# Designing a minibinder for a Bacillota dTTP/UTP pyrophosphatase

The site considered here, on a dTTP/UTP pyrophosphatase from Bacillota, is made largely of loops and mixes charged side chains with small nonpolar ones. The chemical problem is desolvation: a binder must displace water from this surface and give the polar groups it buries new partners.

Target sequence: MSLILASASPRRRELLSYITEDFTVIPATVEEKPDLSLPRNETVIRIAQKKGLEVSQKHTDSIVIGADTMVFCGTAALGKPKNCDDAARMLRLLSGKTHQVITAAVIALNGKAERSFAEITDVEFYALSEKEIDLYVQSGEPMDKAGAYGIQGRGSLLVKGIRGDYYNVMGLPVSRLYRELQNLDTALQTE

Starting design, an 84-residue minibinder: FLEELKELFQKFKNDDEAYTEVYEALRNIKQYEEMVKKGQLNKEEEEAYDEYFEAKIEKLKEKLEKEEKRGGRRGGDDDDDDDN

Predicted complex (target, then binder):
């Protein structure tokens, strides 16, 4: 059975390669607003499911991995910034605080979500000056990342510490995903 | 797709709602071209990326049209505006 990553994210492509290099990238095209009336984990899982199911419906003989990442700080839910001003706003909100990064992963088969989970990592920021924020936004690094930062690269300088899975912050909780893929493979073989 | 996306990018202001979406799309197509150059994609993957970029460009054109109709409003504290 072949494996598909339903994400255009270069970070997720890299992370999945830690499990196996034998997969195909077929990006999902669906765009979905988060339903913030749901619990946070379910909000992120639903988006990951939509991405995984779009691709799974077209590739019924393959296992499809869908994923989505969101950042939560206090009552705020943060996706990718809309523009540079929005990126700066997000960084001001995160400055000097601990926030949650939640990445959901979905394992889909035959247009059905066989396994869905969300992983939570707490991330603490240093207090950031406006100059630090402006320089980081000008670098362009925030623009394709939830919460307007990446834990790799220049964004590493903003992070005081984490509790949880580092790779979850990068965009894919690969250790948990590996375990779920093993469990699914075992279940399929026992039928 | 690159030339069309470049032309589209020139029409977005850096405070428009979809600015980062266009910026990300430009980055993604440059990475895609690198992967094609290196022979890292099969035909199925190339077709999937083509579909992805076509859908992205269409969506961005819709978003640009909304920005021009709104007179450059960025959706500050106006919760009554429709974001679609």
């Amino acid at each position: 059975m072949s494996l598909i990553l339903a994400s255009a994210s270069p970070r997720r492509r890299e992370l999945l390669s830690y499990i196996t290099e034998d997969f195909t990238v077929i990006p999902a095209t669906v765009e979905e607003k988060p339903d913030l009336s749901l619990p946070r984990n379910e909000t992120v899982i639903r988006i990951a499911q939509k991405k995984g199911l779009e691709v799974s419906q077209k590739h019924t003989d393959s296992i499809v991995i869908g994923a989505d990442t969101m950042v939560f700080c206090g009552t705020a839910a943060l996706g990718k910034p809309k523009n540079c001003d929005d990126a700066a706003r997000m960084l001001r909100l995160l400055s000097g605080k601990t926030h949650q990064v939640i990445t959901a992963a979905v394992i889909a088969l035959n247009g059905k979500a066989e396994r869905s989970f969300a992983e939570i990592t707490d991330v603490e920021f240093y207090a950031l000056s406006e100059k630090e924020i402006d320089l980081y936004v000008q670098s362009g690094e925030p623009m394709d990342k939830a919460g307007a930062y990446g834990i790799q690269g220049r964004g590493s300088l903003l992070v005081k510490g984490i509790r949880g899975d580092y790779y979850n912050v990068m965009g894919l909780p690969v250790s948990r995903l590996y375990r779920e893929l093993q469990n699914l493979d075992t279940a399929l073989q026992t039928e | 797709f690159l030339e069309e996306l470049k032309e589209l990018f020139q029409k977005f202001k850096n405070d428009d709602e979809a600015y980062t979406e266009v910026y990300e799309a430009l980055r993604n197509i440059k990475q895609y071209e690198e992967m094609v150059k290196k022979g890292q994609l099969n035909k199925e993957e190339e077709e999937a990326y083509d579909e992805y970029f076509e859908a992205k460009i269409e969506k961005l054109k819709e978003k640009l049209e909304k920005e021009e109709k709104r007179g450059g409003r960025r959706g500050g504290d106006d919760d009554d505006d429709d974001d679609n």

All structures here are predicted, and each effect reflects a computed assessment of the interface, not a measurement. Every mutant is made from the best design so far and compared with it. Mutations are always in the binder.

## Helix 2 and the loop before it

D15N: binding is predicted to deteriorate relative to the starting design. The mutation removes a negative charge from the loop leading into helix 2 while keeping the side chain's shape. Neither sequence can be placed on the target with confidence, so contacts cannot explain the decline. The starting design stays.

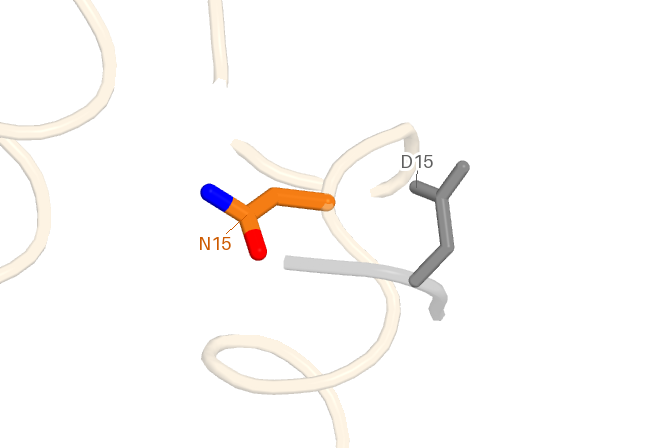
D15N, with the old binder laid onto the new pose and no target residue near enough to draw; close-ups show the old side chain in gray, the new in orange and target residues in blue. Here and below, any dashes link polar atoms that lie close in one sampled model; some don't hold up in repeat predictions, and the text doesn't count them.

After F1M/E24R, the binder is expected to gain affinity, and this becomes the best design so far. A credible pose now appears. R24, on helix 2, lies against the target's K80 and D144 and hydrogen bonds to the backbone of P81 and M143. Arginine can donate to backbone carbonyls, as glutamate cannot, and the acidic D144 may offset the like charge of K80. M1 makes no lasting contact, so R24 is the likelier cause, although the mutations are not tested apart.

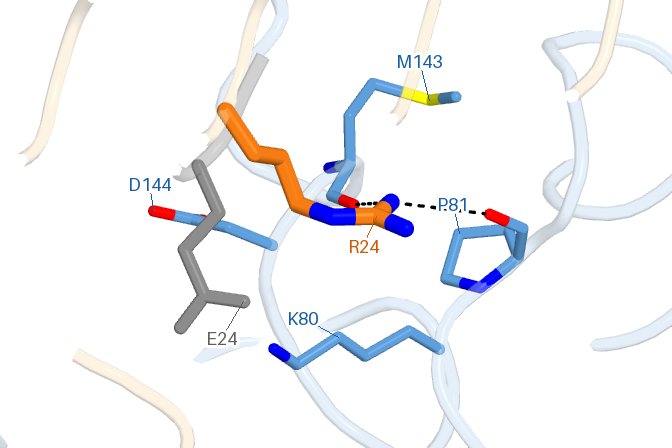
E24R with target residues K80, P81, M143 and D144.

## Helix 3 and its neighbors along the target strand

The modelled interaction of the K59R/D79K mutant gains strength, and both mutations are carried forward. On helix 3, R59 keeps the lysine's hydrogen bond to the backbone of target T29 and adds packing and a salt bridge with E31, plausibly through its longer reach. In the binder's acidic tail, D79 had no stable partner, whereas K79 pairs with target D68, bonds to the T69 backbone and rests on P34 and I47. Either mutation could account for the gain, which comes despite the binder's E44 losing touch with target T24.

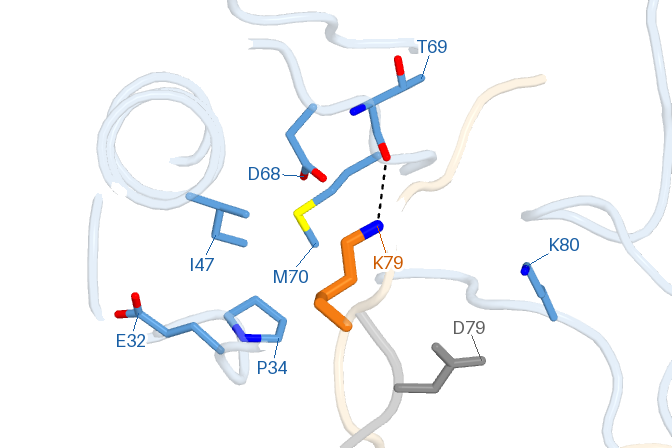
D79K among target residues including P34, I47, D68 and T69.

If R27A/Y49V is introduced, the prediction is severely impaired binding, and the mutant is discarded. R27 on helix 2 had formed a salt bridge with target D144, while Y49 on helix 3 had covered A8, V25 and P27. Alanine has no charge and valine is much smaller than the ring it replaces. The pose becomes unreliable, and either loss could be responsible.

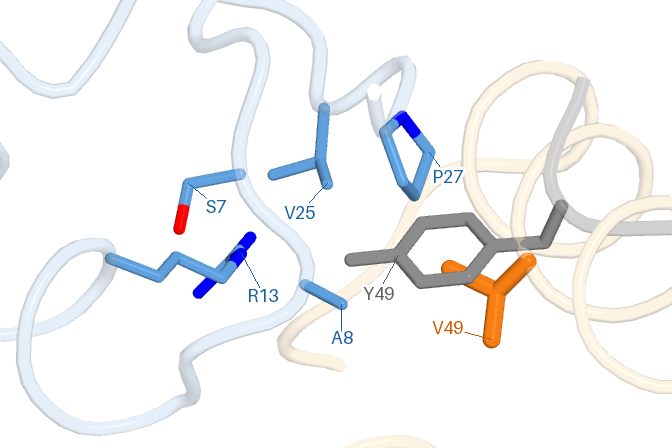
Y49V with target residues S7, A8, R13, V25 and P27.

For the D16Q/E45D mutant, predicted binding strength shrinks sharply and no dependable pose remains, so neither mutation is kept. D16 on helix 2 had only grazed the target's K82 and N83. E45 on helix 3 had done much more, pairing with R13, packing against the strand residues T24 and V25 and hydrogen bonding to the V25 backbone. Aspartate retains the charge but is one methylene shorter, which suggests that reach matters here.

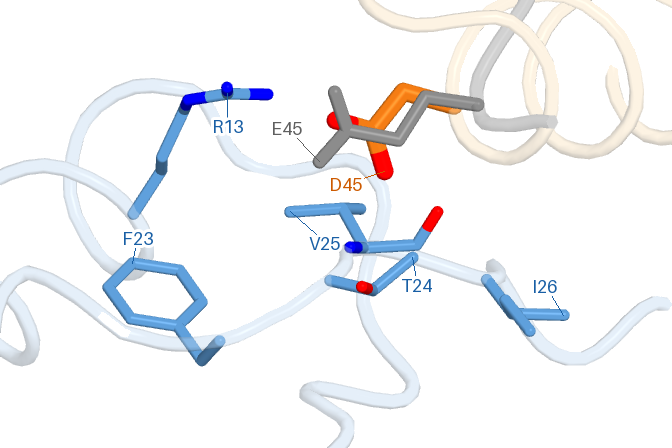
E45D laid onto the earlier design's pose, with target residues R13 and F23 to I26.

E45Y/K79R: computed binding deteriorates greatly, and the best design so far is unchanged. Tyrosine puts a bulky neutral ring where glutamate met the target's R13 and V25 backbone. Arginine preserves the tail's positive charge, which had paired with target D68, and looks the milder substitution. With no trustworthy pose, however, their effects cannot be separated.

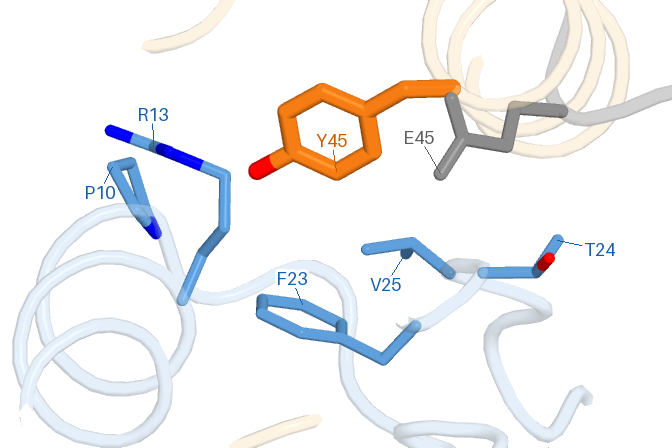
E45Y with target residues P10, R13, F23, T24 and V25.

After Y49N/N84H, the binder is predicted to lose much of its affinity, and the mutant is dropped. Its placement is again uncertain. The terminal N84 had hydrogen bonded to the backbone of target A146 and Y149, and histidine may not reproduce that. Still, both polar asparagine and nonpolar valine at position 49 now accompany large declines, consistent with a need for a broad side chain over the target's A8, V25 and P27.

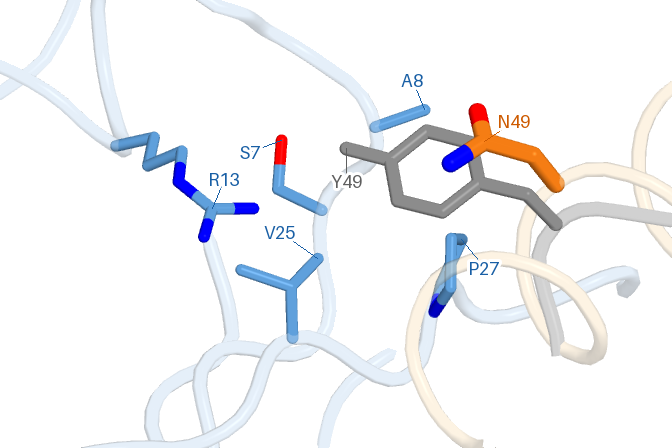
Y49N laid onto the earlier design's pose, with target residues including A8, V25 and P27.

The predicted interaction of the T20Q/E45R mutant loses a great deal of strength, along with any well-defined pose, and is set aside. T20 on helix 2 had packed against target K82 and bonded to its backbone, a close fit that the longer glutamine may not match. R45 would bring positive charge toward target R13 and is poorly suited to replacing a hydrogen bond acceptor at the strand. Both could contribute.

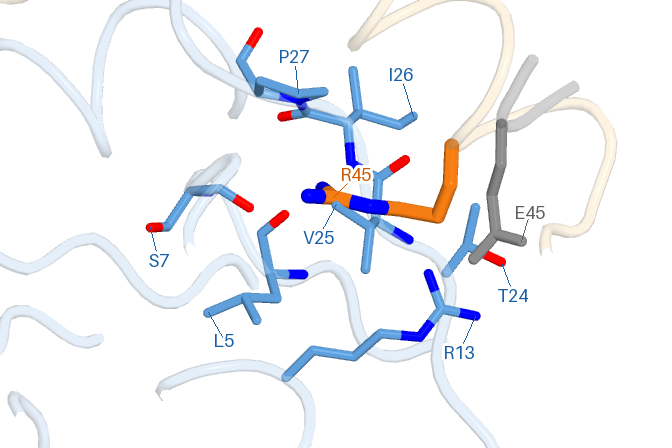
E45R laid onto the earlier design's pose, with target residues including R13, T24 and V25.

If A55I is introduced, the computed verdict for binding is improvement, giving a new best design so far. This single mutation on helix 3 earns the credit alone. Alanine already touched target T29, and isoleucine offers the same partner more nonpolar surface. The binder's Y52 also comes to rest on target A28, suggesting that this stretch of helix seats more snugly.

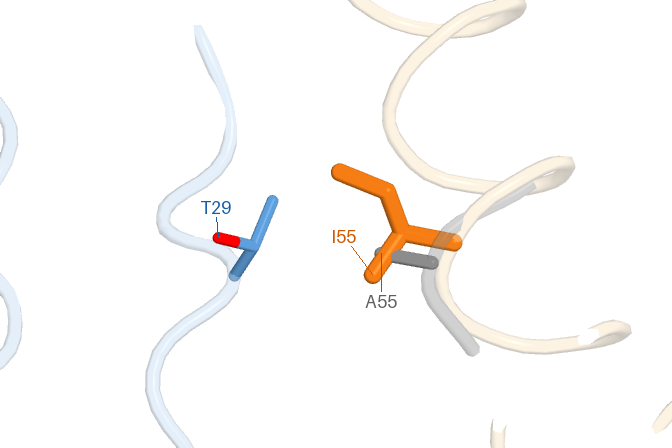
A55I beside target residue T29.

For the D16S/E45D mutant, expected binding strength shrinks markedly, and it is not retained. This time there is a pose to inspect. S16 brushes target K82 but no longer N83. D45 keeps the hydrogen bond to the V25 backbone but loses the R13 salt bridge and the packing on T24 and V25. The binder's M35 and L41 settle onto target P10 and R13, while its A48 and Y52 lose their contacts with I26 and A28. The shorter acid may be pulling helix 3 out of position.

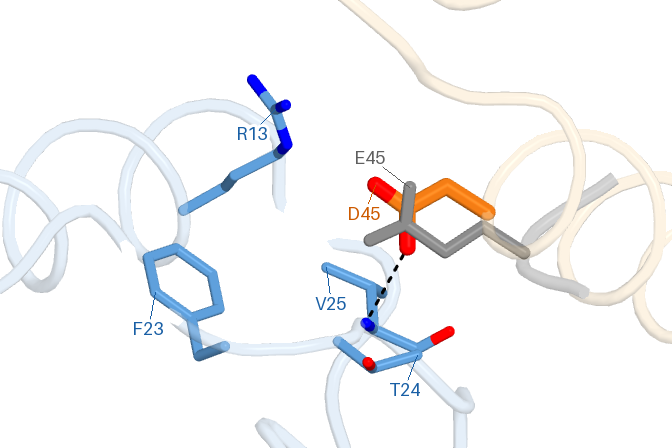
E45D with target residues R13, F23, T24 and V25.

## The acidic tail and the flanks of the interface

D80N/D83S: predicted binding holds about steady, so the best design so far stands. In the tail, the binder's D80 had paired with target K80 while sitting near the like-charged E31, and N80 has no regular partner. The binder's D83 had bonded to target S9 and formed a salt bridge with R11, whereas S83 merely skims K80. The binder's T20 gains contact with target N83. Giving up these salt bridges at no evident cost suggests that the tail's pairings are loose, or that their loss is offset by relieved repulsion.

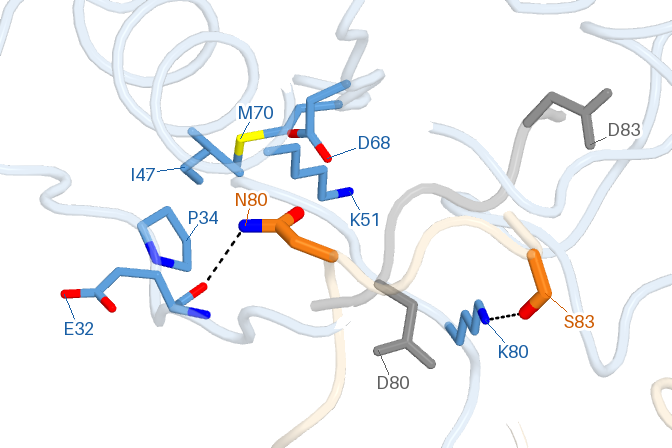
D80N and D83S, with the old binder laid onto the new pose and target residues including E32, D68 and K80.

After L41P/K56F, the binder shows a computed loss of affinity, and the mutant is left behind. Position 41, in the loop before helix 3, has only glancing contact with target R13 as either residue. On helix 3, F56 gives up the lysine's salt bridge with target E31 and finds nothing in its place. A new hydrogen bond from the binder's Y49 to R13 does not compensate. The lost charge pair is a plausible cause, though proline could also strain the loop.

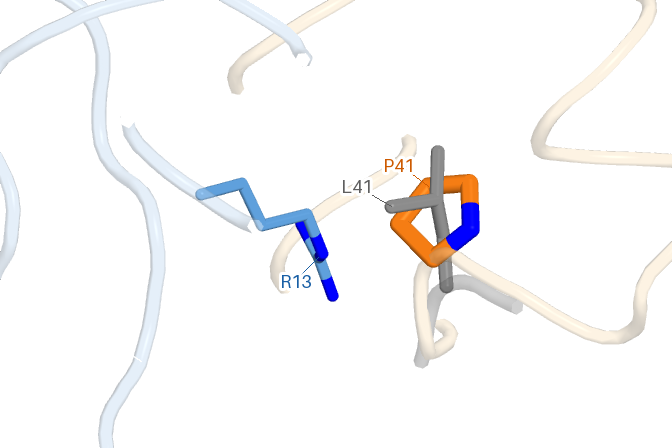
L41P beside target residue R13.

The modelled interaction of the R27T/E45D mutant is far weaker, and neither mutation goes forward. R27 had packed and paired with target D144 and bonded to the G140 backbone, but the short, neutral T27 scarcely reaches D144. D45 again keeps only its bond to the V25 backbone. Both helices thus lose contacts, and new packing by the binder's M35 on target P10 and its D82 on A146 does not make up for them.

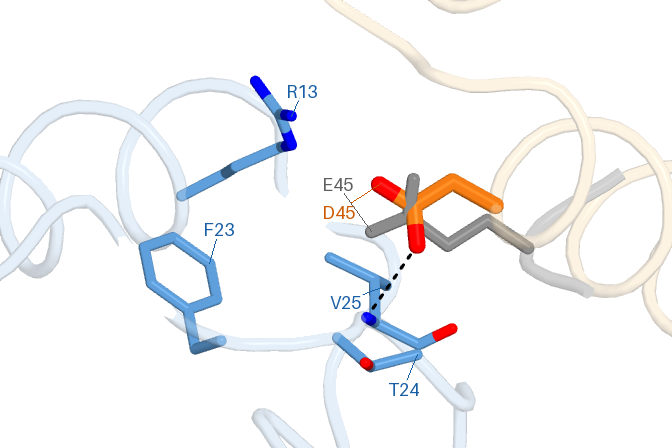
E45D near target residues R13 and F23 to V25.

## The helical scaffold and the region around target R13

If Q10E/I29V is introduced, binding is predicted to improve, and the mutant becomes the best design so far. Neither position 10 on helix 1 nor position 29 on helix 2 engages the target consistently, before or after. The contacts do not explain the gain, although an indirect effect on the binder's fold is possible.

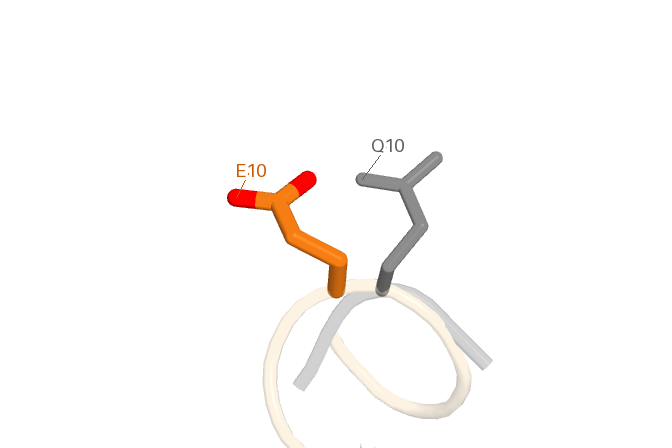
Q10E, with no target residue near enough to draw.

For the Q40L mutant, computed binding strength persists about unchanged, and Q40 is retained. This loop residue hydrogen bonds to target R13 through its own backbone, and leucine does the same. That probably explains why a polar and a nonpolar side chain serve equally well.

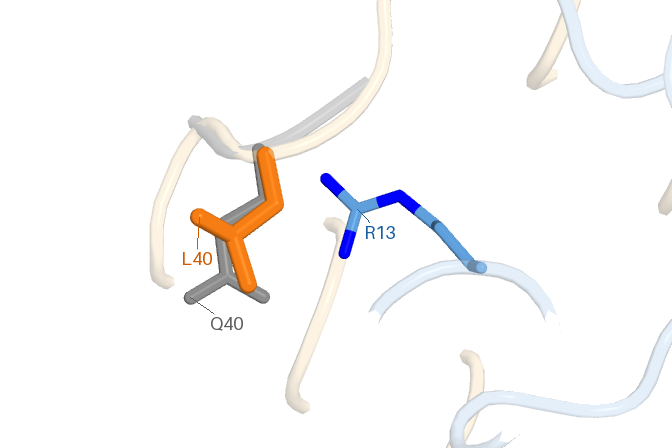
Q40L beside target residue R13.

E17Y/E45D: binding is predicted to deteriorate steeply, and the mutant is rejected. E17 on helix 2 had packed against target K82, which Y17 only brushes. D45 holds the V25 backbone but again loses the packing on T24 and V25. The binder's M35 and L41 move onto target P10 and R13, and its Y49 bonds to the A8 backbone. Here E45 had no salt bridge with R13 to lose, so its fit against the strand may matter more than that pairing.

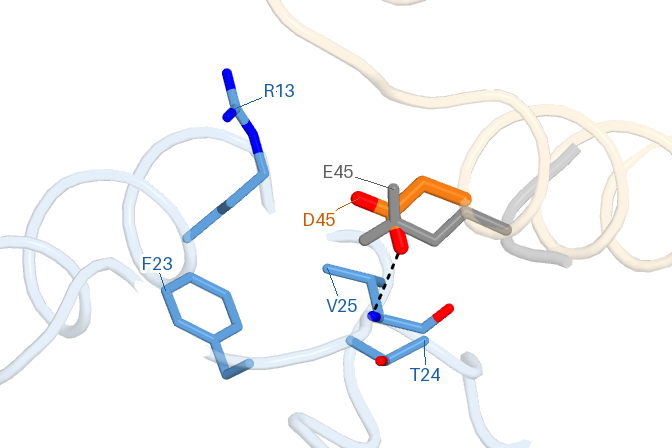
E45D with target residues R13, F23, T24 and V25.

## The assembled interface

The best design overall carries F1M/Q10E/E24R/I29V/A55I/K59R/D79K. It has a confident modelled interface and is predicted to bind far better than the start.

Final sequence: MLEELKELFEKFKNDDEAYTEVYRALRNVKQYEEMVKKGQLNKEEEEAYDEYFEIKIERLKEKLEKEEKRGGRRGGDDKDDDDN

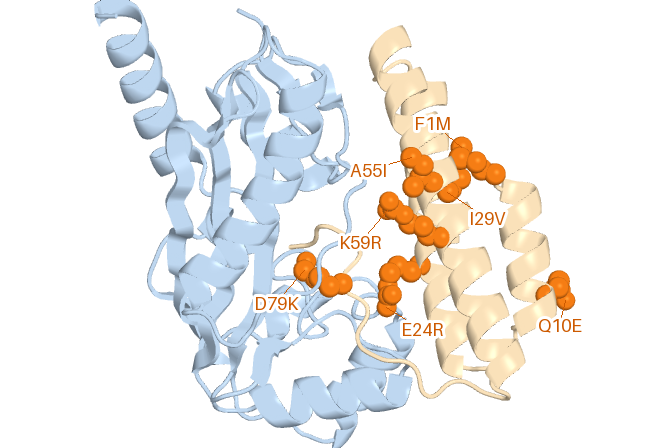
The final complex, with the target in pale blue, the binder in pale orange and side chains that differ from the start as orange spheres.

The predictions favor a binder that holds this target with two helices. Helix 3 follows the target from T24 to E31. It appears to need glutamate at 45, packed on the strand and bonded to the V25 backbone, and a large ring at 49 over A8, V25 and P27. A48 and Y52 continue the packing, a larger nonpolar side chain at 55 suits T29, and positive residues at 56 and 59 meet E31.

On helix 2, the predictions favor arginine at 24 for the backbone of target P81 and M143, and at 27 for D144. D16, E17 and T20 line the target's K82 and N83, and Q31 rests on P10. Position 40 works through its backbone and tolerates leucine. The tail, including K79, is not part of the final predicted interface, so its contacts are a poor basis for design.

The changes to avoid are replacing E45, even with aspartate, shrinking Y49 or R27, and probably removing the charge at 56. Each was tested only alongside another mutation, so none is isolated. The case is strongest for E45, where every substitution comes with a large predicted loss, whatever the accompanying change.